User: The target is a bacterial HNH domain-containing protein.

Target sequence: MAFSDEVVRQAWIRAGGKCECKRTTHNHYYGRCNKDLVWENRGREEGRGAWEAHHISSTGGDTLSNCEILCWDCHRQTF

Starting antibody Fv: VH: QVQLVQSGAEVKKPGSSVKVSCKASGGDFTFNNFHWVRQAPGQGLEWIGRIRAIIGVTNYNQKFKGRATITADKSTSTAYMELSSLRSEDTAVYYCARPDFYNLLILEYWGQGTLVTVSS VL: QIQLTQSPSSLSASVGDRVTITCSASSSVQDIYWYQQKPGKAPKAWIYYTEELESGVPSRFSGSGSGTDYTLTISSLQPEDFATYYCQQSYDYIWTFGGGTKVEIK

Co-folded model of the target and the binder:
Amino acid sequence: MAFSDEVVRQAWIRAGGKCECKRTTHNHYYGRCNKDLVWENRGREEGRGAWEAHHISSTGGDTLSNCEILCWDCHRQTF
Amino acid sequence: QVQLVQSGAEVKKPGSSVKVSCKASGGDFTFNNFHWVRQAPGQGLEWIGRIRAIIGVTNYNQKFKGRATITADKSTSTAYMELSSLRSEDTAVYYCARPDFYNLLILEYWGQGTLVTVSS
Amino acid sequence: QIQLTQSPSSLSASVGDRVTITCSASSSVQDIYWYQQKPGKAPKAWIYYTEELESGVPSRFSGSGSGTDYTLTISSLQPEDFATYYCQQSYDYIWTFGGGTKVEIK
Repeated sequence: MAFSDEVVRQAWIRAGGKCECKRTTHNHYYGRCNKDLVWENRGREEGRGAWEAHHISSTGGDTLSNCEILCWDCHRQTF
Repeated sequence: QVQLVQSGAEVKKPGSSVKVSCKASGGDFTFNNFHWVRQAPGQGLEWIGRIRAIIGVTNYNQKFKGRATITADKSTSTAYMELSSLRSEDTAVYYCARPDFYNLLILEYWGQGTLVTVSS
Repeated sequence: QIQLTQSPSSLSASVGDRVTITCSASSSVQDIYWYQQKPGKAPKAWIYYTEELESGVPSRFSGSGSGTDYTLTISSLQPEDFATYYCQQSYDYIWTFGGGTKVEIK
């Protein structure tokens, strides 16, 4: 729907297979969440390594710089 | 089919530097995250560092910070690791390695290893 | 940097024995990754995400653990399992390996 496969693949490599969230209002120990993710579990709403490709800004377009790889817990907290 | 081919064995004197190359073939070059791991004779594996070529970021084991430099050349699909101020305890097999795209948290592909011997 | 301590450093066992190798982390990690290395060869990825076997790894291998304490188990040791096994963490952006466990067949 939003991001191309190429953007998501590049974001995945940038993320290092880990959650990229740096939001201080979330419940993670360091500034970055860094939770380990499982590629095949994209779009799952629970379970090990579940994640989404999240738009940082709803108006920022489908670009790599606007694509953030988030574990499900952090993604849910952006609603 | 991903292959990692490393440069040949080297004999070095203490205080000098060595630069080991790792040429990658197969797979998509834009996903080249290169790790370097060494193993001294009879010893365990020791992570030196990595480069994430897509963003140009390197990370180093603190033990090697200041002596190790990891680089990548996209035009030749080659990663390099240079270790300076060599000592006899740097004698080891040096491996380049990279993960598979789908699992970036384990090293799936390994080069054949490069023996670096440091002796006076 | 997160230190990984493997135990034992070496062991000898008979074909058919159950073998357990432990890996303890100096602080909590989410998962541990295991490699098998035979003499003169590069390590092979063996178990990922603590318990998922790499393709071609026999089902007699299993992994388990959480937090700081992880294990690799061989349910019935076979002659081809003679190797050194290493654990690895990538929870921190600075990766570390355990010291290795050499498994020898009596």

Advisor: Every structure and binding outcome here comes from computation, not from experiment.

User: Numbering each chain sequentially, with H: and L: for the antibody's heavy and light chains and no prefix for the target, what do H:Asn33 to Ile and H:Ile55 to Asp do?

Advisor: They give a far better predicted binder, which becomes the reference. In CDR-H1, H:Asn33 only grazes Ile13 on the target's helix, whereas H:Ile33 packs against it, plausibly a better hydrophobic match. H:Asp55 gives up the old contact with Arg14. Nearby, H:Phe31 gains Glu6 and Gln10, and H:Arg52 replaces H:Ile54 against Ile13. Neither mutation can be credited alone.

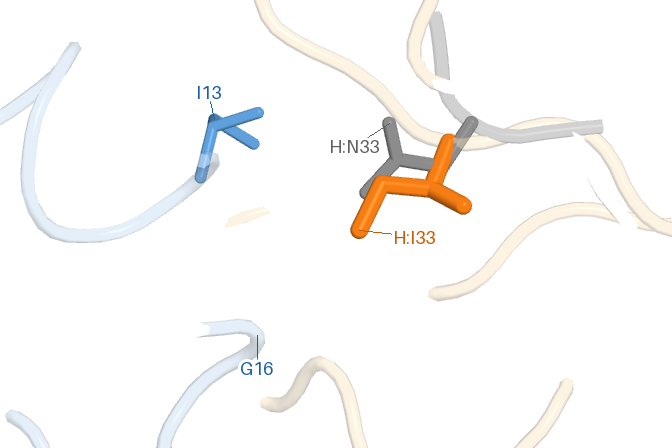
H:Asn33 to Ile near Ile13 and Gly16, with the old side chain gray, the new one orange and target residues blue. Each close-up shows one of several predicted models, with close polar atoms joined by dashes; some don't hold up in repeat predictions, and the text doesn't count them.

User: What about H:Leu104 to Asp with L:Ser90 to Tyr?

Advisor: This design is far less likely to bind, by the model, and has no reliable placement on the target. H:Leu104 in CDR-H3 lies against Trp12, Ile13 and Gly16, where burying a charge is probably costly. The bulky tyrosine may also crowd Lys18, which L:Ser90 only brushes.

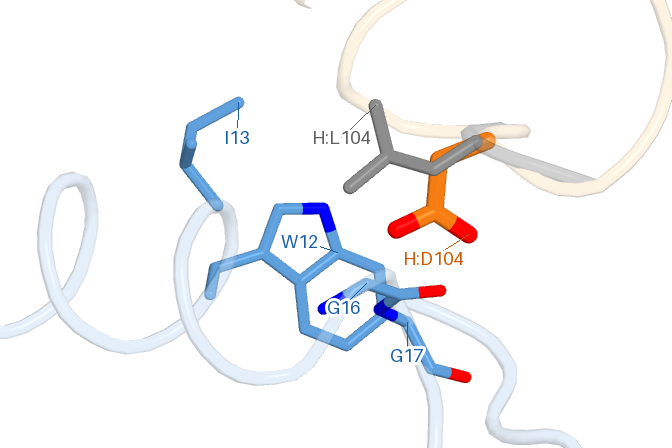
H:Leu104 to Asp, overlaid on the reference pose beside Trp12, Ile13, Gly16 and Gly17.

User: And L:Asp92 to Leu with L:Tyr93 to Ile?

Advisor: Predicted binding is about the same, so the reference stays. L:Tyr93's hydrogen bond and packing with Arg32 disappear, as does L:Asp92's faint contact with Asn34, and both new residues merely skim Lys18. These CDR-L3 side chains seem to contribute little.

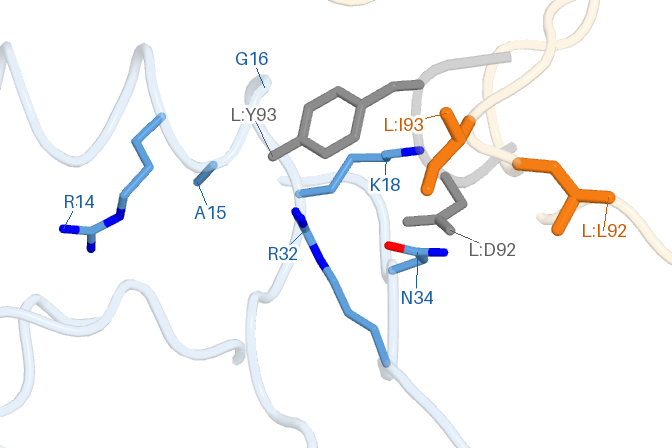
L:Asp92 to Leu and L:Tyr93 to Ile near Lys18, Arg32 and Asn34.

User: How does L:Asp31 to Tyr fare alone?

Advisor: The modelled interface deteriorates. The aspartate in CDR-L1 sits close to the like-charged Asp36 but forms a salt bridge with Arg48. Tyrosine rests against both, and L:Glu52 picks up a bridge to Arg48. The added packing apparently does not repay the loss of negative charge beside that arginine.

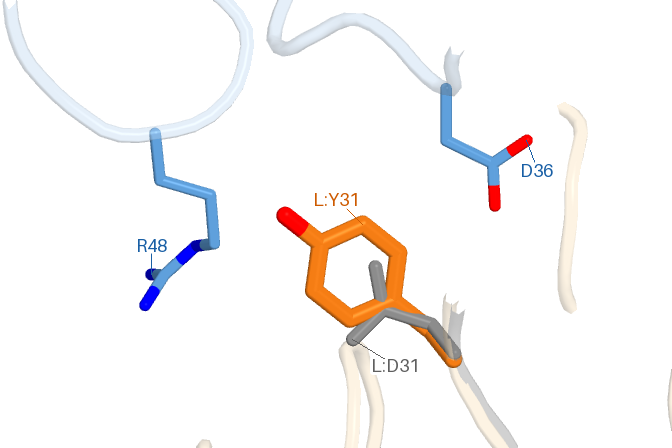
L:Asp31 to Tyr beside Asp36 and Arg48.

User: What happens with H:Phe101 to Trp and L:Ser28 to Val?

Advisor: The pair is predicted to destabilize the complex greatly. H:Phe101 nestles among Arg9, Trp12, Ile13 and Trp39. Tryptophan keeps the backbone hydrogen bond to Trp12 but loses the packing against Trp12 and Ile13, suggesting that the larger ring fits poorly. Neither residue at L:28 makes lasting target contact, although nearby L:Gln30 loses its hydrogen bond to the Asp36 backbone.

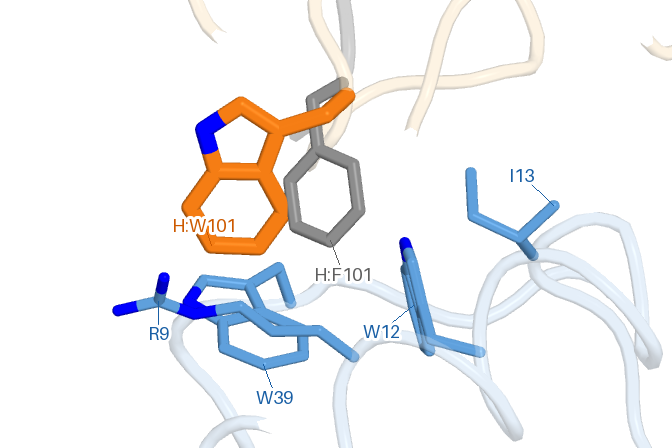
H:Phe101 to Trp among Arg9, Trp12, Ile13 and Trp39.

User: What does L:Asp31 to Arg do?

Advisor: It makes a far poorer predicted binder, with no dependable pose. Arginine could in principle pair with Asp36, but it replaces a salt-bridge partner of Arg48 with a like charge. Taken with the milder loss for tyrosine, this suggests that Arg48 sets the charge preference here.

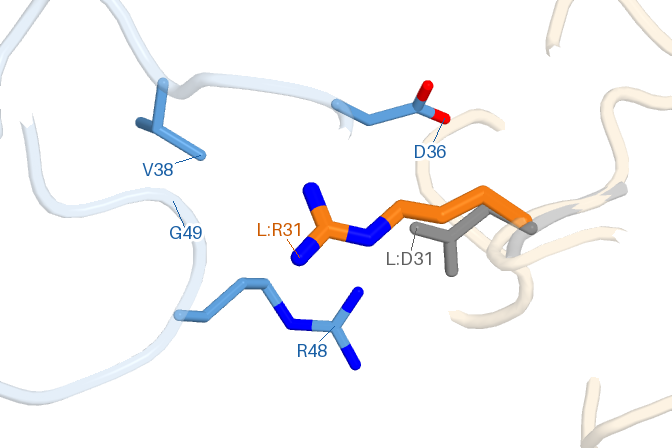
L:Asp31 to Arg, overlaid on the reference pose near Asp36, Val38 and Arg48.

User: How about H:Phe101 to Val with L:Asp31 to Glu?

Advisor: By the model, binding becomes much less likely, and the antibody's position is uncertain. Valine is probably too short to fill the phenylalanine's space between Trp12 and Trp39. Glutamate keeps the charge facing Arg48 but adds length, so it may share the blame.

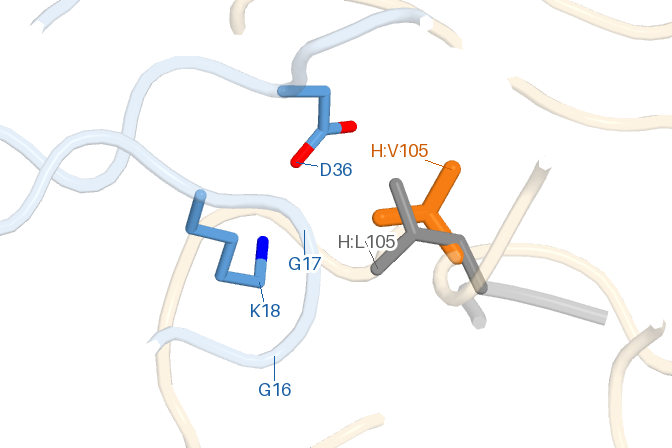
H:Leu105 to Val near Gly16, Gly17, Lys18 and Asp36.

User: And H:Phe31 to Thr with H:Leu105 to Val?

Advisor: This is a poorer predicted binder. H:Phe31 covers Glu6, Arg9, Gln10 and Ile13 along the helix, while threonine scarcely reaches Arg9 and Ile13. H:Val105 keeps the leucine's contact with Lys18 but loses Asp36. Both side chains shrink, as in H:Phe101 to Val, and either loss of packing could explain the decline.

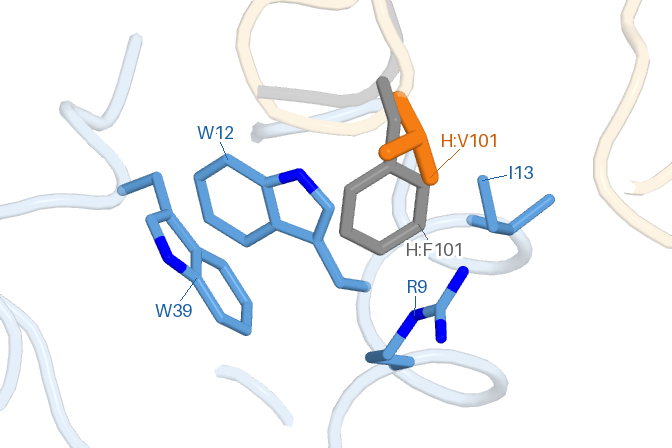
H:Phe101 to Val among Arg9, Trp12, Ile13 and Trp39.

User: What comes of H:Ile33 to Thr and H:Phe101 to Met?

Advisor: They are predicted to destabilize the complex. Threonine keeps only a glancing contact with Ile13. Methionine retains packing with Arg9 and the backbone hydrogen bond to Trp12, but no longer lies against Trp12, Ile13 or Trp39. A flexible chain seems a poor substitute for a flat ring, though the two effects are not separated.

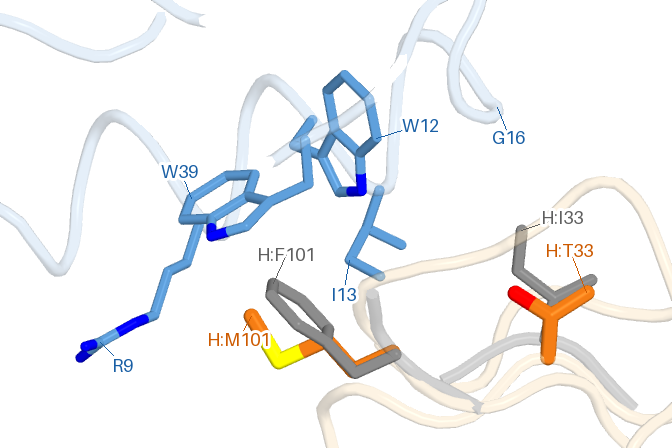
H:Phe101 to Met and H:Ile33 to Thr near Arg9, Trp12, Ile13 and Trp39.

User: What about L:Gln30 to Tyr?

Advisor: The modelled interface improves, and this design becomes the reference. Glutamine touches Lys35 and hydrogen-bonds to the Asp36 backbone. Tyrosine instead bonds to the Cys33 backbone and lies along Asn34, Lys35 and Asp36. Its broad ring and polar tip probably suit this loop by covering more of it while still offering a hydrogen bond. L:Tyr49 also gains packing with Asp36, and L:Glu51 with Arg48.

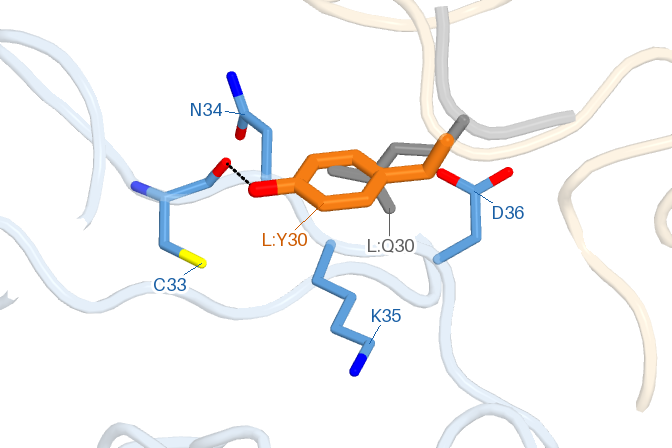
L:Gln30 to Tyr beside Cys33, Asn34, Lys35 and Asp36.

User: How do H:Leu105 to Tyr and L:Ser90 to Glu fare?

Advisor: The result is a much poorer predicted binder that cannot be placed with confidence. Both original residues meet Lys18: H:Leu105 packs against it and Asp36, and L:Ser90 bonds to it through its own backbone. Larger side chains may overcrowd this spot, even though glutamate complements lysine's charge.

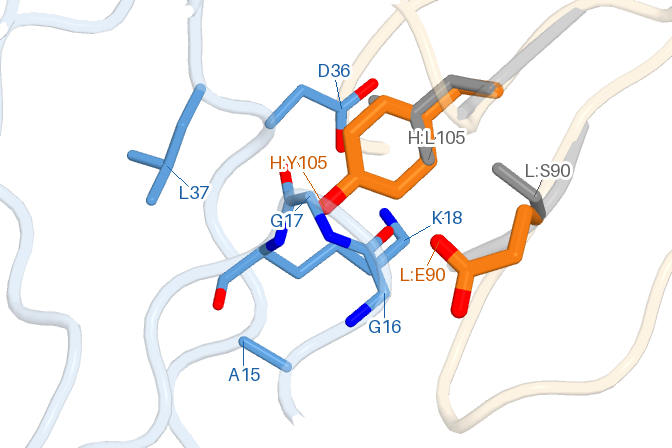
H:Leu105 to Tyr and L:Ser90 to Glu, overlaid on the reference pose near Gly17, Lys18 and Asp36.

User: And H:Leu104 to His with L:Glu51 to Asp?

Advisor: The modelled interface deteriorates sharply. Histidine still touches Trp12, Ile13 and Gly16, so the contacts there do not explain the drop, though a polar ring may suit that nonpolar patch badly. L:Asp51 keeps the salt bridge to Arg48 without the glutamate's packing, and L:Glu52 takes over L:Asp31's bridge.

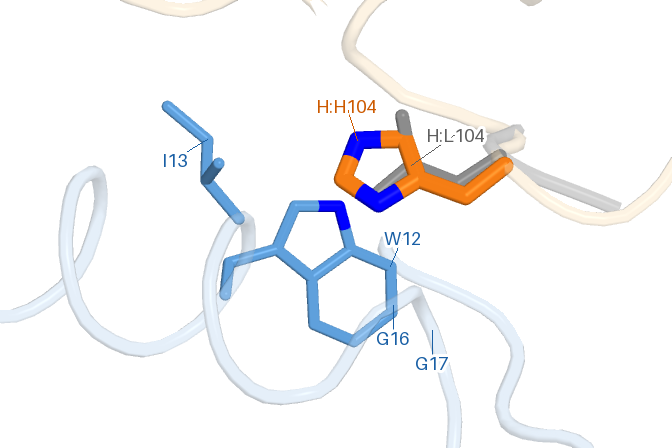
H:Leu104 to His beside Trp12, Ile13, Gly16 and Gly17.

User: What do H:Arg52 to Gln and L:Tyr49 to Glu do?

Advisor: They leave the design far less likely to bind, by the model. H:Gln52 holds on to Arg14 but loses Ile13. In CDR-L2, L:Tyr49 spreads over Asp36, Leu37, Val38 and Arg48 and hydrogen-bonds to the Leu37 backbone. Glutamate retains only a bond from its own backbone to Arg48, so charge seemingly cannot stand in for the ring.

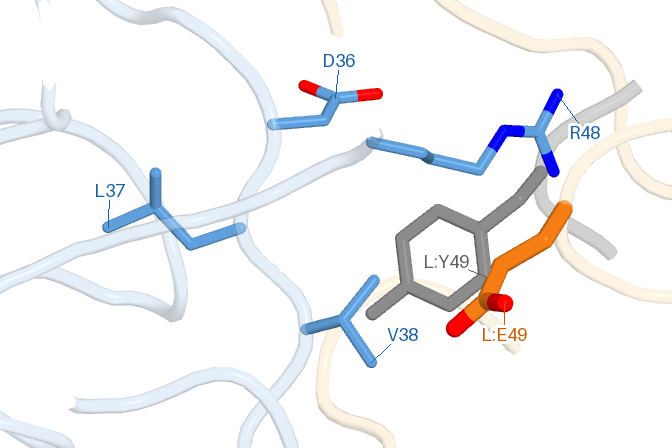
L:Tyr49 to Glu near Asp36, Leu37, Val38 and Arg48.

User: What about H:Phe31 to Leu with H:Leu105 to Pro?

Advisor: A large destabilization of the complex is predicted. H:Leu31 trades packing with Glu6, Arg9 and Gln10 for light contact with Arg9 and Ile13. H:Pro105 keeps Asp36 but loses Lys18, and L:Tyr30 loses its bond to Cys33. Proline restricts the backbone and may distort CDR-H3.

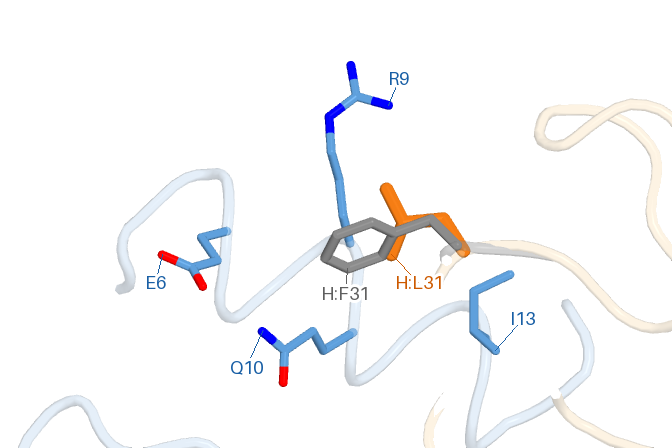
H:Phe31 to Leu beside Glu6, Arg9, Gln10 and Ile13.

User: And H:Phe31 to Leu with L:Glu51 to Asp?

Advisor: This is a better predicted binder and becomes the reference. The mutated residues' own contacts do not explain it: H:Leu31 only skims the helix, and L:Asp51 keeps the Arg48 salt bridge but loses packing. The gain may come from their neighbours, as H:Tyr102 settles against Arg9, H:Leu104 reaches Gly17 and L:Glu52 bridges to Arg48, although L:Asp31 and L:Tyr49 lose their bonds to that arginine. Both mutations also occur in much poorer predicted binders, which points to H:His104 and H:Pro105 as the likely trouble there.

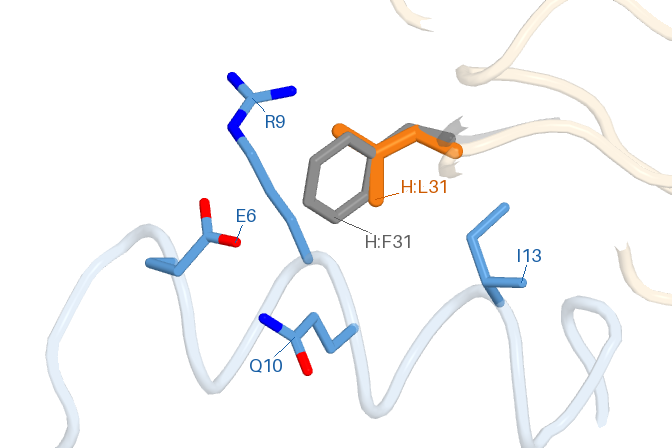
H:Phe31 to Leu with Glu6, Arg9, Gln10 and Ile13 alongside.

User: How about L:Tyr30 to Arg and L:Tyr49 to Gln?

Advisor: The model rates this design less likely to bind. Arginine preserves the Cys33 backbone bond and the Lys35 contact but loses Asn34. Glutamine touches only Val38, giving up Asp36, Leu37 and Arg48. H:Tyr102 gains a backbone bond with Trp39 while losing its packing with Arg9. Reduced aromatic coverage of the target's loops is a plausible cause.

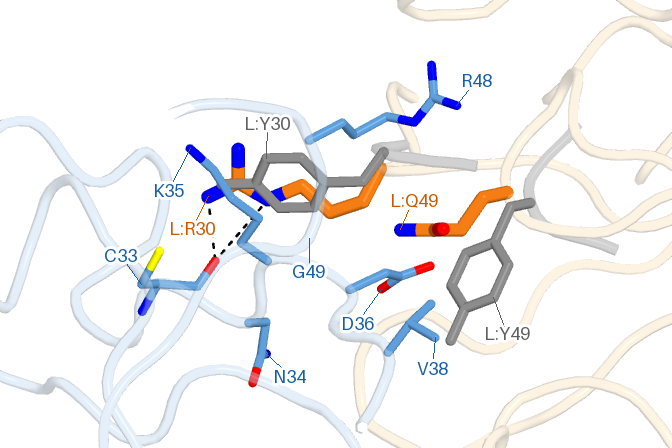
L:Tyr30 to Arg and L:Tyr49 to Gln near Cys33, Asn34, Lys35, Val38 and Arg48.

User: What happens with H:Phe101 to Trp and L:Tyr49 to Trp?

Advisor: The modelled interface deteriorates greatly. H:Trp101 keeps its backbone bond to Trp12 but packs only against Trp39, and H:Tyr102 loses Arg9. L:Trp49 retains Val38 and Arg48 but loses Asp36 and Leu37, including the hydrogen bond. Both larger rings touch less of the target, suggesting that shape matters more than size.

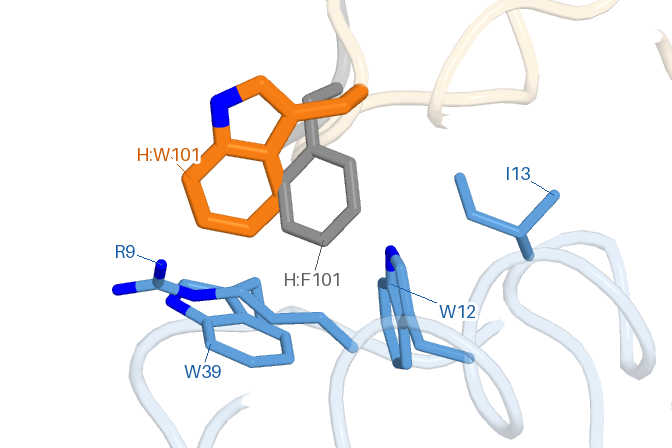
H:Phe101 to Trp near Arg9, Trp12, Ile13 and Trp39.

User: Which design ranks best overall?

Advisor: It combines H:Phe31 to Leu, H:Asn33 to Ile, H:Ile55 to Asp, L:Gln30 to Tyr and L:Glu51 to Asp. It is a far better predicted binder than the start, with a confidently modelled interface.

Its sequence: VH: QVQLVQSGAEVKKPGSSVKVSCKASGGDFTLNIFHWVRQAPGQGLEWIGRIRAIDGVTNYNQKFKGRATITADKSTSTAYMELSSLRSEDTAVYYCARPDFYNLLILEYWGQGTLVTVSS VL: QIQLTQSPSSLSASVGDRVTITCSASSSVYDIYWYQQKPGKAPKAWIYYTDELESGVPSRFSGSGSGTDYTLTISSLQPEDFATYYCQQSYDYIWTFGGGTKVEIK

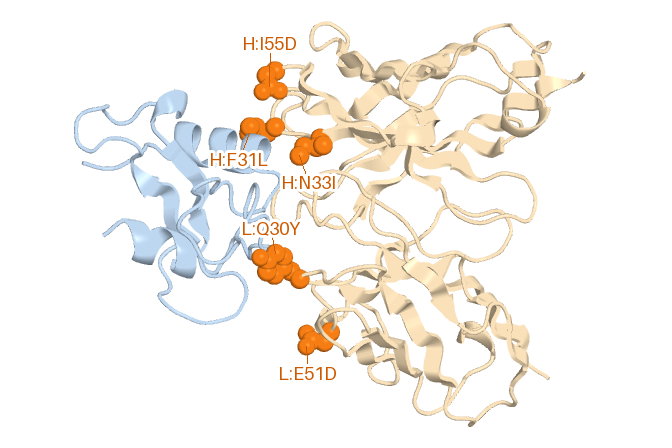
The whole final complex, with the target pale blue, the binder pale orange and side chains that differ from the start as orange spheres.

User: What does this target want from a binder?

Advisor: The predictions favor well-fitted hydrophobic side chains around Trp12, Ile13 and Trp39: phenylalanine at H:101, leucine at H:104 and isoleucine at H:33, with H:Leu105 spanning Lys18 and Asp36. Along the loop from Cys33 to Val38, they favor tyrosines at L:30 and L:49, which combine ring packing with hydrogen bonds to the target's backbone. Around Arg48, they favor the acidic cluster of L:31, L:51 and L:52.

They disfavor tyrosine and especially arginine at L:31. On the less certain evidence of paired mutations, they also disfavor polar or charged residues at H:104, valine, tyrosine or proline at H:105, and either larger or nonaromatic replacements for H:Phe101 and L:Tyr49.